# Antibody Fv variants against an Ltp-like lipoprotein

The target is the putative host cell surface-exposed lipoprotein Ltp-like HTH region domain-containing protein from Bacillota, possibly a single domain of it.

Target (residues unprefixed): MIKGQQYAERMYMSERGVYDQLVSEYGENFPEEAAQYAIENIKADYNKNALEKAKTYQSRMSMSRDSIWEQLVSEHGENFTEEQANFALENLPN

Starting Fv (heavy chain H:, light chain L:, each numbered sequentially): VH: EVQLVQSGAEVKKPGASVKVSCKASGYTKNNNSMHWVRQAPGQGLEWIGGILLVVRSTVYRRKFQGRVTMTADTSTSTVYMELSSLRSEDTAVYYCARDVIAAGQLVWGQGTLVTVSS VL: DVQVTQSPSSLSASVGDRVTITCRSSQSLDEDDALYTFSWYLHKPGKAPQLLIYEASNRASGVPDRFSGSGSGTDFTLTISSLQPEDFATYYCMQIDGLPITFGQGTKVEIK

Folding the sequences together gives this model.
Amino acid sequence: MIKGQQYAERMYMSERGVYDQLVSEYGENFPEEAAQYAIENIKADYNKNALEKAKTYQSRMSMSRDSIWEQLVSEHGENFTEEQANFALENLPN
Amino acid sequence: EVQLVQSGAEVKKPGASVKVSCKASGYTKNNNSMHWVRQAPGQGLEWIGGILLVVRSTVYRRKFQGRVTMTADTSTSTVYMELSSLRSEDTAVYYCARDVIAAGQLVWGQGTLVTVSS
Amino acid sequence: DVQVTQSPSSLSASVGDRVTITCRSSQSLDEDDALYTFSWYLHKPGKAPQLLIYEASNRASGVPDRFSGSGSGTDFTLTISSLQPEDFATYYCMQIDGLPITFGQGTKVEIK
Repeated sequence: MIKGQQYAERMYMSERGVYDQLVSEYGENFPEEAAQYAIENIKADYNKNALEKAKTYQSRMSMSRDSIWEQLVSEHGENFTEEQANFALENLPN
Repeated sequence: EVQLVQSGAEVKKPGASVKVSCKASGYTKNNNSMHWVRQAPGQGLEWIGGILLVVRSTVYRRKFQGRVTMTADTSTSTVYMELSSLRSEDTAVYYCARDVIAAGQLVWGQGTLVTVSS
Repeated sequence: DVQVTQSPSSLSASVGDRVTITCRSSQSLDEDDALYTFSWYLHKPGKAPQLLIYEASNRASGVPDRFSGSGSGTDFTLTISSLQPEDFATYYCMQIDGLPITFGQGTKVEIK
């Protein structure tokens, strides 16, 4: 449970990203029920997390806004919701 | 079990190019990036650069900028690293390493020896 | 760039010995959350590097209890509580908090 909160707050992960990290055999390897319980009790601002990830992609990788959006929403990328990715781009410095 | 399988050893002359492949066998849920790292004889590990697998954006360590190109072929689950203008100091074992989840926990390929000699 | 300095560069030890390897980062990792991106790898010639410790202190799946990691700020430590024959290898610390990714210089653990 503490690990899920830390991933969300410190690593700016999406809610689904935190779940996947908790259940992965390459990560924490928690039972699905425990991971589901953890994400239901996490206090995090996933809009802010999406924005922080977007800033990193823009500054460190010089990505276009369209590429950032695709990376944010893809289930093989950051796996944010479309609403969260839209919030990030609306607030991303030019 | 997910494994990264790299192409075989290469012998090249100075000035040539080498293209090393790295194929993921099996499926992982979260594959954000692939990194390339090398180890020259008697040396430590050195990061070359990385590629985001979804959007194929790349970042290269400054010393390799202009000589390295990383690409991905999603239809074959294969990533490539091409290094040009080879020099003898580029002789090394080249590893691919995949970030199988967002937290930077790497799974590594077996390595590809590239020897640059006259 | 974050530099990571690893020590010792080599050591000789016997089976059963306690071994301690340290890495120091050029920047504090607490405020930048690099603690969560600091890891330790074992490497044997002809083999792929193997993840031992992630997030500074967590053992990867299948890694024996004799391996432990600790540290914060600039100082990080890998400890092998009772060295086994299969532990003779080269060990590297790694940070992936920022780019470029940087490694310690490596510690070769040799049989005494």

All structures are predicted, and each effect comes from comparing modelled interfaces rather than from measurement.

## CDR-H2 and the light-chain loops

Combining H:Val55→Ser in CDR-H2 with L:Asn58→Asp in CDR-L2 is predicted to impair binding. Valine rests against Met63, Ser67, Glu70 and Gln71, which the smaller, polar serine only grazes. The aspartate forms a salt bridge with Lys3 but lies near the like-charged Glu28. Lost packing or repulsion may outweigh that bridge, and the starting design remains the template.

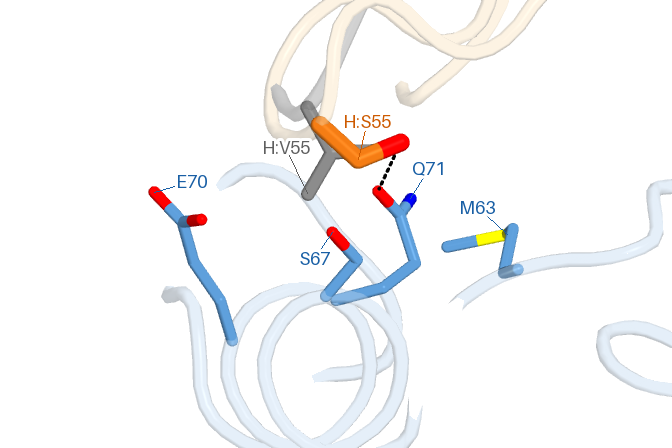
H:Val55→Ser beside Met63, Ser67, Glu70 and Gln71, with the old side chain gray, the new one orange and target residues blue. These views use one predicted model apiece and draw its polar contacts as dashes; some don't hold up in repeat predictions, and the text doesn't count them.

With L:Asp33→Tyr in CDR-L1 and L:Gly98→Leu in CDR-L3, predicted affinity increases. L:33 trades its salt bridge with Arg10 for packing against Met11, while neighboring L:Asp32 takes over the bridge. Leucine reaches Thr56 and Tyr57, whereas glycine only brushes Arg60. The pair appears to add nonpolar contact without sacrificing the charge pairing, and both mutations enter the template.

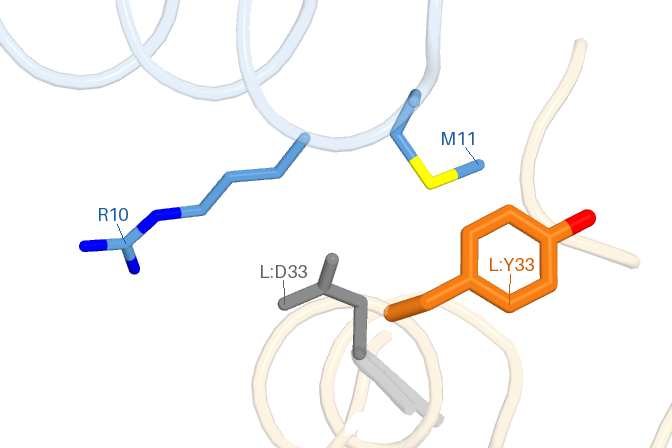
L:Asp33→Tyr with Arg10 and Met11.

## CDR-H3 and CDR-H1

H:Val100→Gly and H:Ile101→Tyr in CDR-H3, with L:Asp30→Gly in CDR-L1, are computed to be strongly unfavorable. Both original heavy-chain residues pack against Tyr26, and neither replacement does, although the tyrosine hydrogen-bonds to its backbone and still meets Gln21. H:Val2 also leaves Tyr26, while L:30 loses only a marginal contact with Tyr12. Uncovering the Tyr26 ring is a plausible cost.

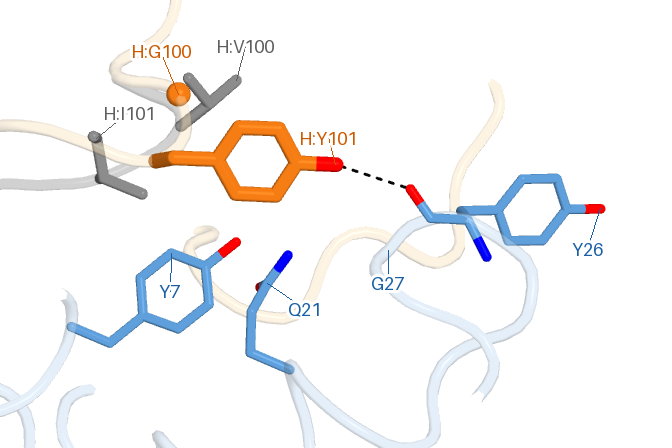
H:Ile101→Tyr and H:Val100→Gly near Tyr7, Gln21, Tyr26 and Gly27, with the old binder laid onto the new pose.

Predicted affinity is much lower with H:Tyr27→Leu in CDR-H1 and H:Val100→Trp. Leucine loses the tyrosine's hydrogen bond and packing with His76. Tryptophan contacts Gln21 and Ser24 instead of Tyr26, and the hydrogen bonds from H:Ala102 to Gln21 and H:Gln105 to Tyr26 disappear, suggesting that its bulk displaces CDR-H3.

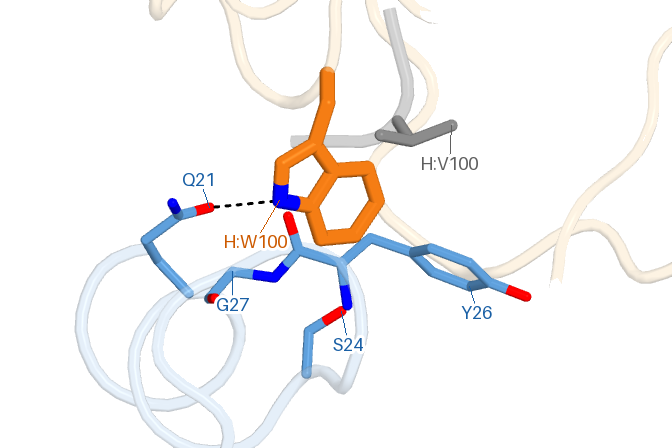
H:Val100→Trp with Gln21, Ser24, Tyr26 and Gly27.

H:Lys29→Leu in CDR-H1, together with L:Asp30→Ala and L:Asp32→Ile in CDR-L1, is predicted to diminish binding sharply. H:29 no longer rests on Asp20, L:30 leaves Tyr12, and isoleucine cannot maintain the salt bridge to Arg10. L:Tyr36 also loses its hydrogen bond to Gln6. New packing by L:Ala34 and L:Leu35 apparently does not compensate for these losses.

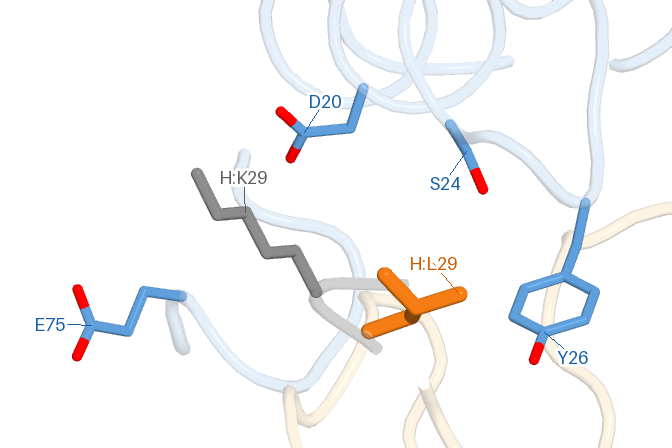
H:Lys29→Leu with Asp20, Ser24, Tyr26 and Glu75.

## The surfaces around Met11 and Met61

A variant carrying H:Val54→Ile in CDR-H2, L:Tyr36→Asn in CDR-L1 and the reversion L:Leu98→Gly has far lower predicted affinity. Isoleucine retains valine's contacts with Glu70, Ser74 and His76, so the light chain is the likelier cause. There, asparagine gives up the tyrosine's hold on Gln6, Arg10 and Met11, and glycine leaves Thr56 and Tyr57 uncovered.

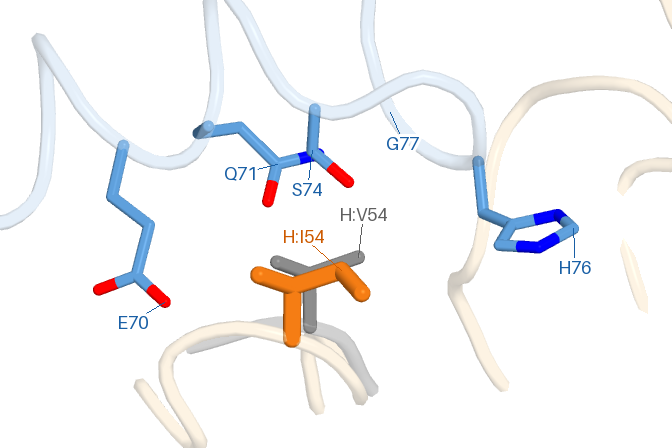
H:Val54→Ile among Glu70, Gln71, Ser74, His76 and Gly77.

H:Asn31→Asp in CDR-H1, H:Leu52→Asn in CDR-H2 and L:Thr37→Ser in CDR-L1 are predicted to impair binding severely. The modelled complex is too uncertain to assign new contacts. In the template, H:Leu52 nestles among Tyr57, Met61, Met63 and Gln71, while H:Asn31 and L:Thr37 only skim His76 and Met11, respectively. A polar amide probably suits the leucine's largely hydrophobic site poorly.

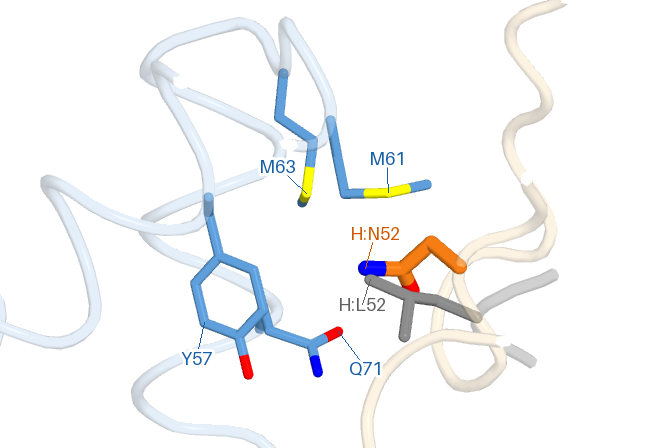
H:Leu52→Asn with Tyr57, Met61, Met63 and Gln71.

## The loops facing Gln21 and Arg60

H:Asn31→Gly with H:Ile101→Val is predicted to boost binding. H:31 stays at the edge of His76, and valine keeps Gln21 and Tyr26 while releasing Ser24. Nearby, H:Asn30 gains packing against Asp20. Smaller side chains may let the loops settle, though these contacts do not clearly explain the gain. The template takes both mutations.

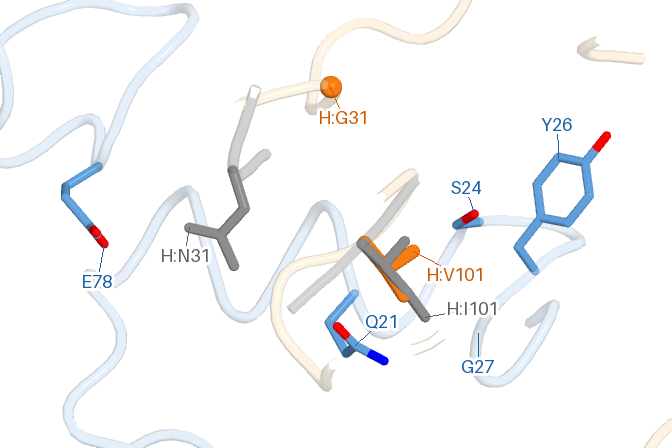
H:Ile101→Val and H:Asn31→Gly with Gln21, Ser24, Tyr26, Gly27 and Glu78.

With H:Asn30→Arg in CDR-H1, L:Tyr36→Glu in CDR-L1 and L:Asp97→Glu in CDR-L3, predicted affinity decreases. Arginine leaves Asp20 for glancing contact with Glu75 and His76. L:Glu36 retains Met11 but loses Gln6, Tyr7 and Arg10. L:Glu97 keeps a backbone hydrogen bond to Arg60 without the aspartate's salt bridge or packing, so length may matter as well as charge.

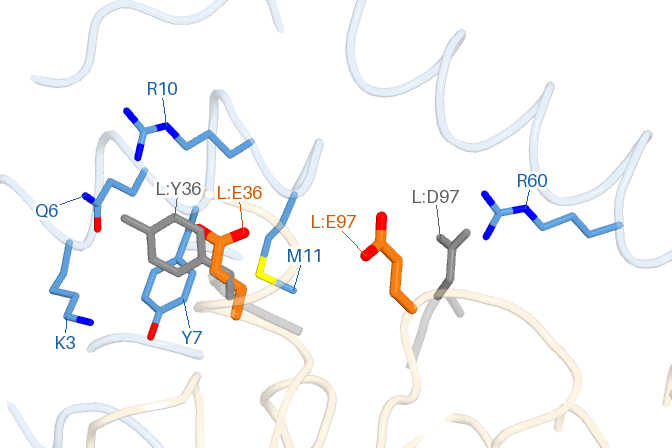
L:Tyr36→Glu and L:Asp97→Glu with Lys3, Gln6, Tyr7, Arg10, Met11 and Arg60.

The CDR-L3 mutations L:Leu98→Ile and L:Pro100→Trp leave predicted affinity essentially unchanged. Isoleucine holds Thr56 but not Tyr57, while tryptophan reaches Arg60 and Met61 from a position where proline has no stable contact. Gains and losses may cancel, and neither mutation is kept.

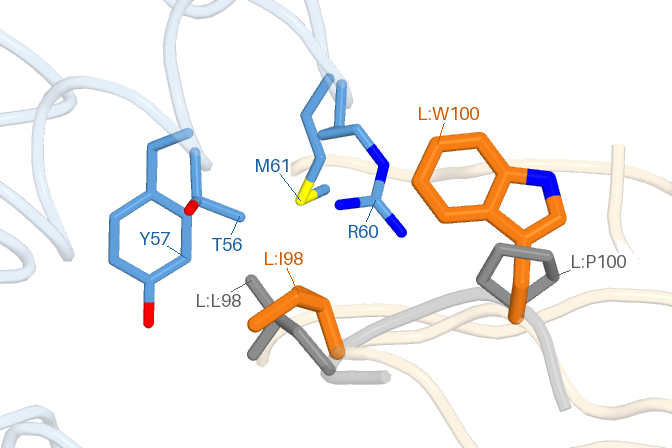
L:Leu98→Ile and L:Pro100→Trp beside Thr56, Tyr57, Arg60 and Met61.

The combination of H:Leu52→Gln, L:Tyr36→Asn and L:Leu98→Tyr is computed to be highly unfavorable. No reliable binding geometry emerges, so any explanation rests on the template. Both leucines that contact Tyr57 change at once, and the ring covering Tyr7, Arg10 and Met11 is removed, which plausibly disrupts packing across much of the interface.

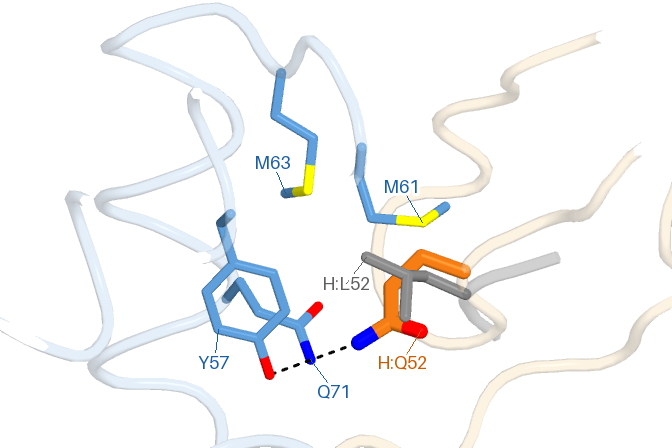
H:Leu52→Gln with Tyr57, Met61, Met63 and Gln71.

## The light chain along the N-terminal helix

L:Asp32→Gln in CDR-L1 and L:Glu55→Trp in CDR-L2 are predicted to diminish binding. Glutamine exchanges the Arg10 salt bridge for hydrogen bonds to Tyr12 and the Glu9 backbone. Tryptophan still lies against Tyr7 but loses the hydrogen bond to it and the salt bridge to Lys3. These charge pairs seem worth more than relief from repulsion between L:Glu55 and Glu28.

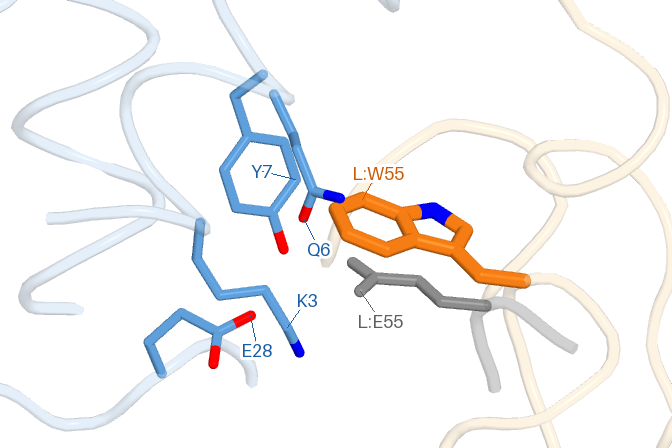
L:Glu55→Trp with Lys3, Gln6, Tyr7 and Glu28.

Predicted affinity decreases steeply when H:Val107→Trp in CDR-H3 accompanies L:Tyr36→Glu. Tryptophan contacts Tyr26 as valine does, whereas glutamate again keeps only Met11 of the tyrosine's partners. Hydrogen bonds from H:Asn32 to Gln71 and H:Ala103 to Gln21 also vanish. The missing tyrosine ring probably contributes, although the tryptophan's bulk may too.

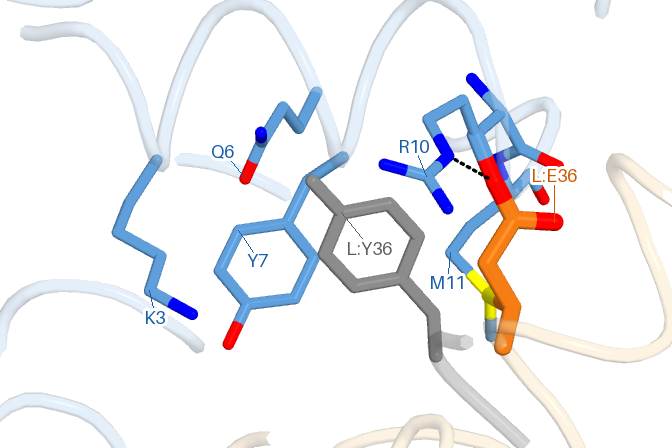
L:Tyr36→Glu with Lys3, Gln6, Tyr7, Arg10 and Met11.

## CDR-H3 and its surrounding loops

With H:Val101→Gly, L:Asn58→Gln and L:Pro100→Phe, predicted affinity is higher. Phenylalanine adds packing against Arg60, a suitable partner for an aromatic ring, while L:58 remains at the fringe of Lys3. Glycine surrenders valine's packing against Gln21 and Tyr26, but CDR-H1 gains contacts with His76 and Gly77 and a hydrogen bond to Gln21. The heavy chain may seat better overall, despite losing the H:Asn32 and H:Ala103 hydrogen bonds. All three mutations join the template.

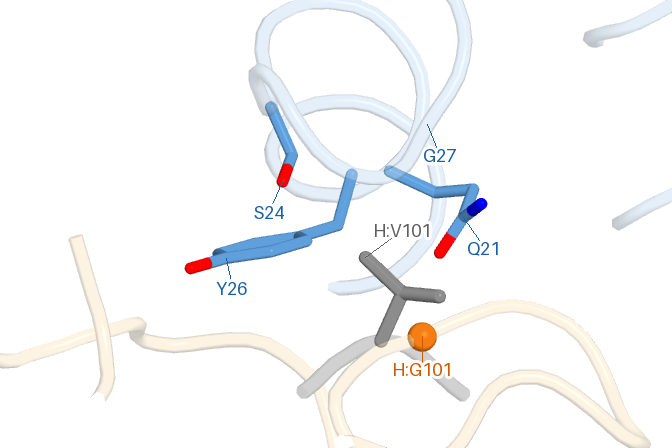
H:Val101→Gly with Gln21, Ser24, Tyr26 and Gly27.

H:Leu52→Tyr, H:Ala102→Thr in CDR-H3 and L:Gln58→Trp are computed to be unfavorable. Threonine adds packing against Tyr7, Met13 and Gln21, and tryptophan lies more fully against Lys3. Tyrosine keeps Tyr57, Met61 and Met63 but loses Gln71, while H:Ser57 leaves Met63 and H:Tyr27 leaves His76. The ring may crowd the leucine's site, though the contacts alone do not settle the cause.

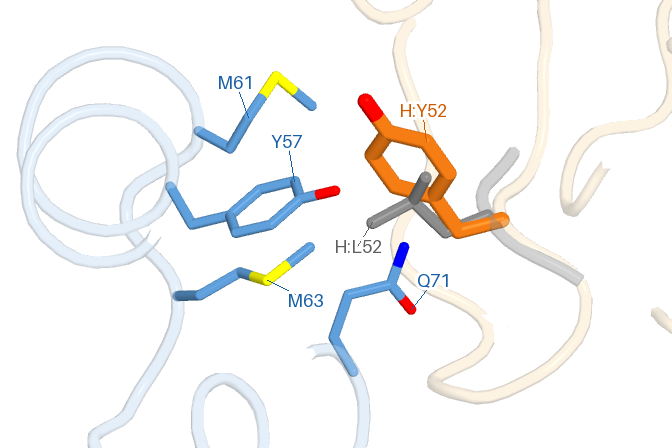
H:Leu52→Tyr with Tyr57, Met61, Met63 and Gln71.

## The whole interface

The best design carries H:Asn31→Gly, H:Ile101→Gly, L:Asp33→Tyr, L:Asn58→Gln, L:Gly98→Leu and L:Pro100→Phe. Its interface is confidently modelled, and its predicted affinity is much higher than that of the starting Fv.

Final Fv: VH: EVQLVQSGAEVKKPGASVKVSCKASGYTKNGNSMHWVRQAPGQGLEWIGGILLVVRSTVYRRKFQGRVTMTADTSTSTVYMELSSLRSEDTAVYYCARDVGAAGQLVWGQGTLVTVSS VL: DVQVTQSPSSLSASVGDRVTITCRSSQSLDEDYALYTFSWYLHKPGKAPQLLIYEASQRASGVPDRFSGSGSGTDFTLTISSLQPEDFATYYCMQIDLLFITFGQGTKVEIK

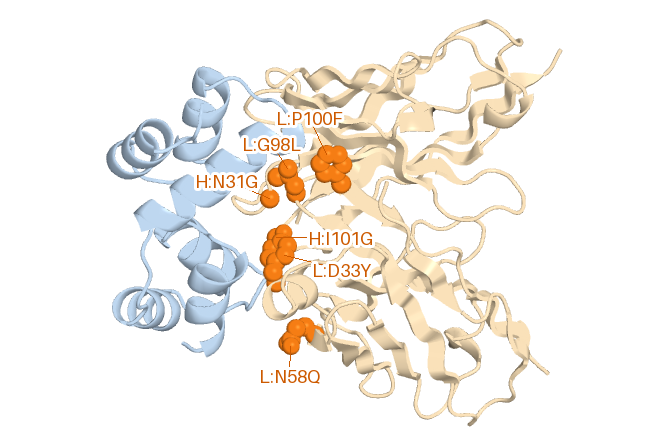
The final complex, with the target pale blue, the binder pale orange and side chains that differ from the start as orange spheres.

The predictions favor nonpolar coverage of the surface from Thr56 to Met63, supplied by H:Leu52, L:Leu98 and L:Phe100, with H:Val54 and H:Val55 alongside near Glu70. Around Tyr26 they favor the compact H:Val2, H:Val100 and H:Val107, together with a small residue at H:101. Along the N-terminal helix they favor L:Tyr36, which offers both a ring and a hydrogen bond. The target's basic residues are best matched by acids: L:Glu55 for Lys3, L:Asp32 for Arg10 and L:Asp97 for Arg60.

Because mutations always come in groups, each positional preference is an inference. On that basis, the predictions argue against an amide or a large ring at H:52, glycine or tryptophan at H:100, serine at H:55, asparagine or glutamate at L:36, and removing the charge at L:32 or L:55.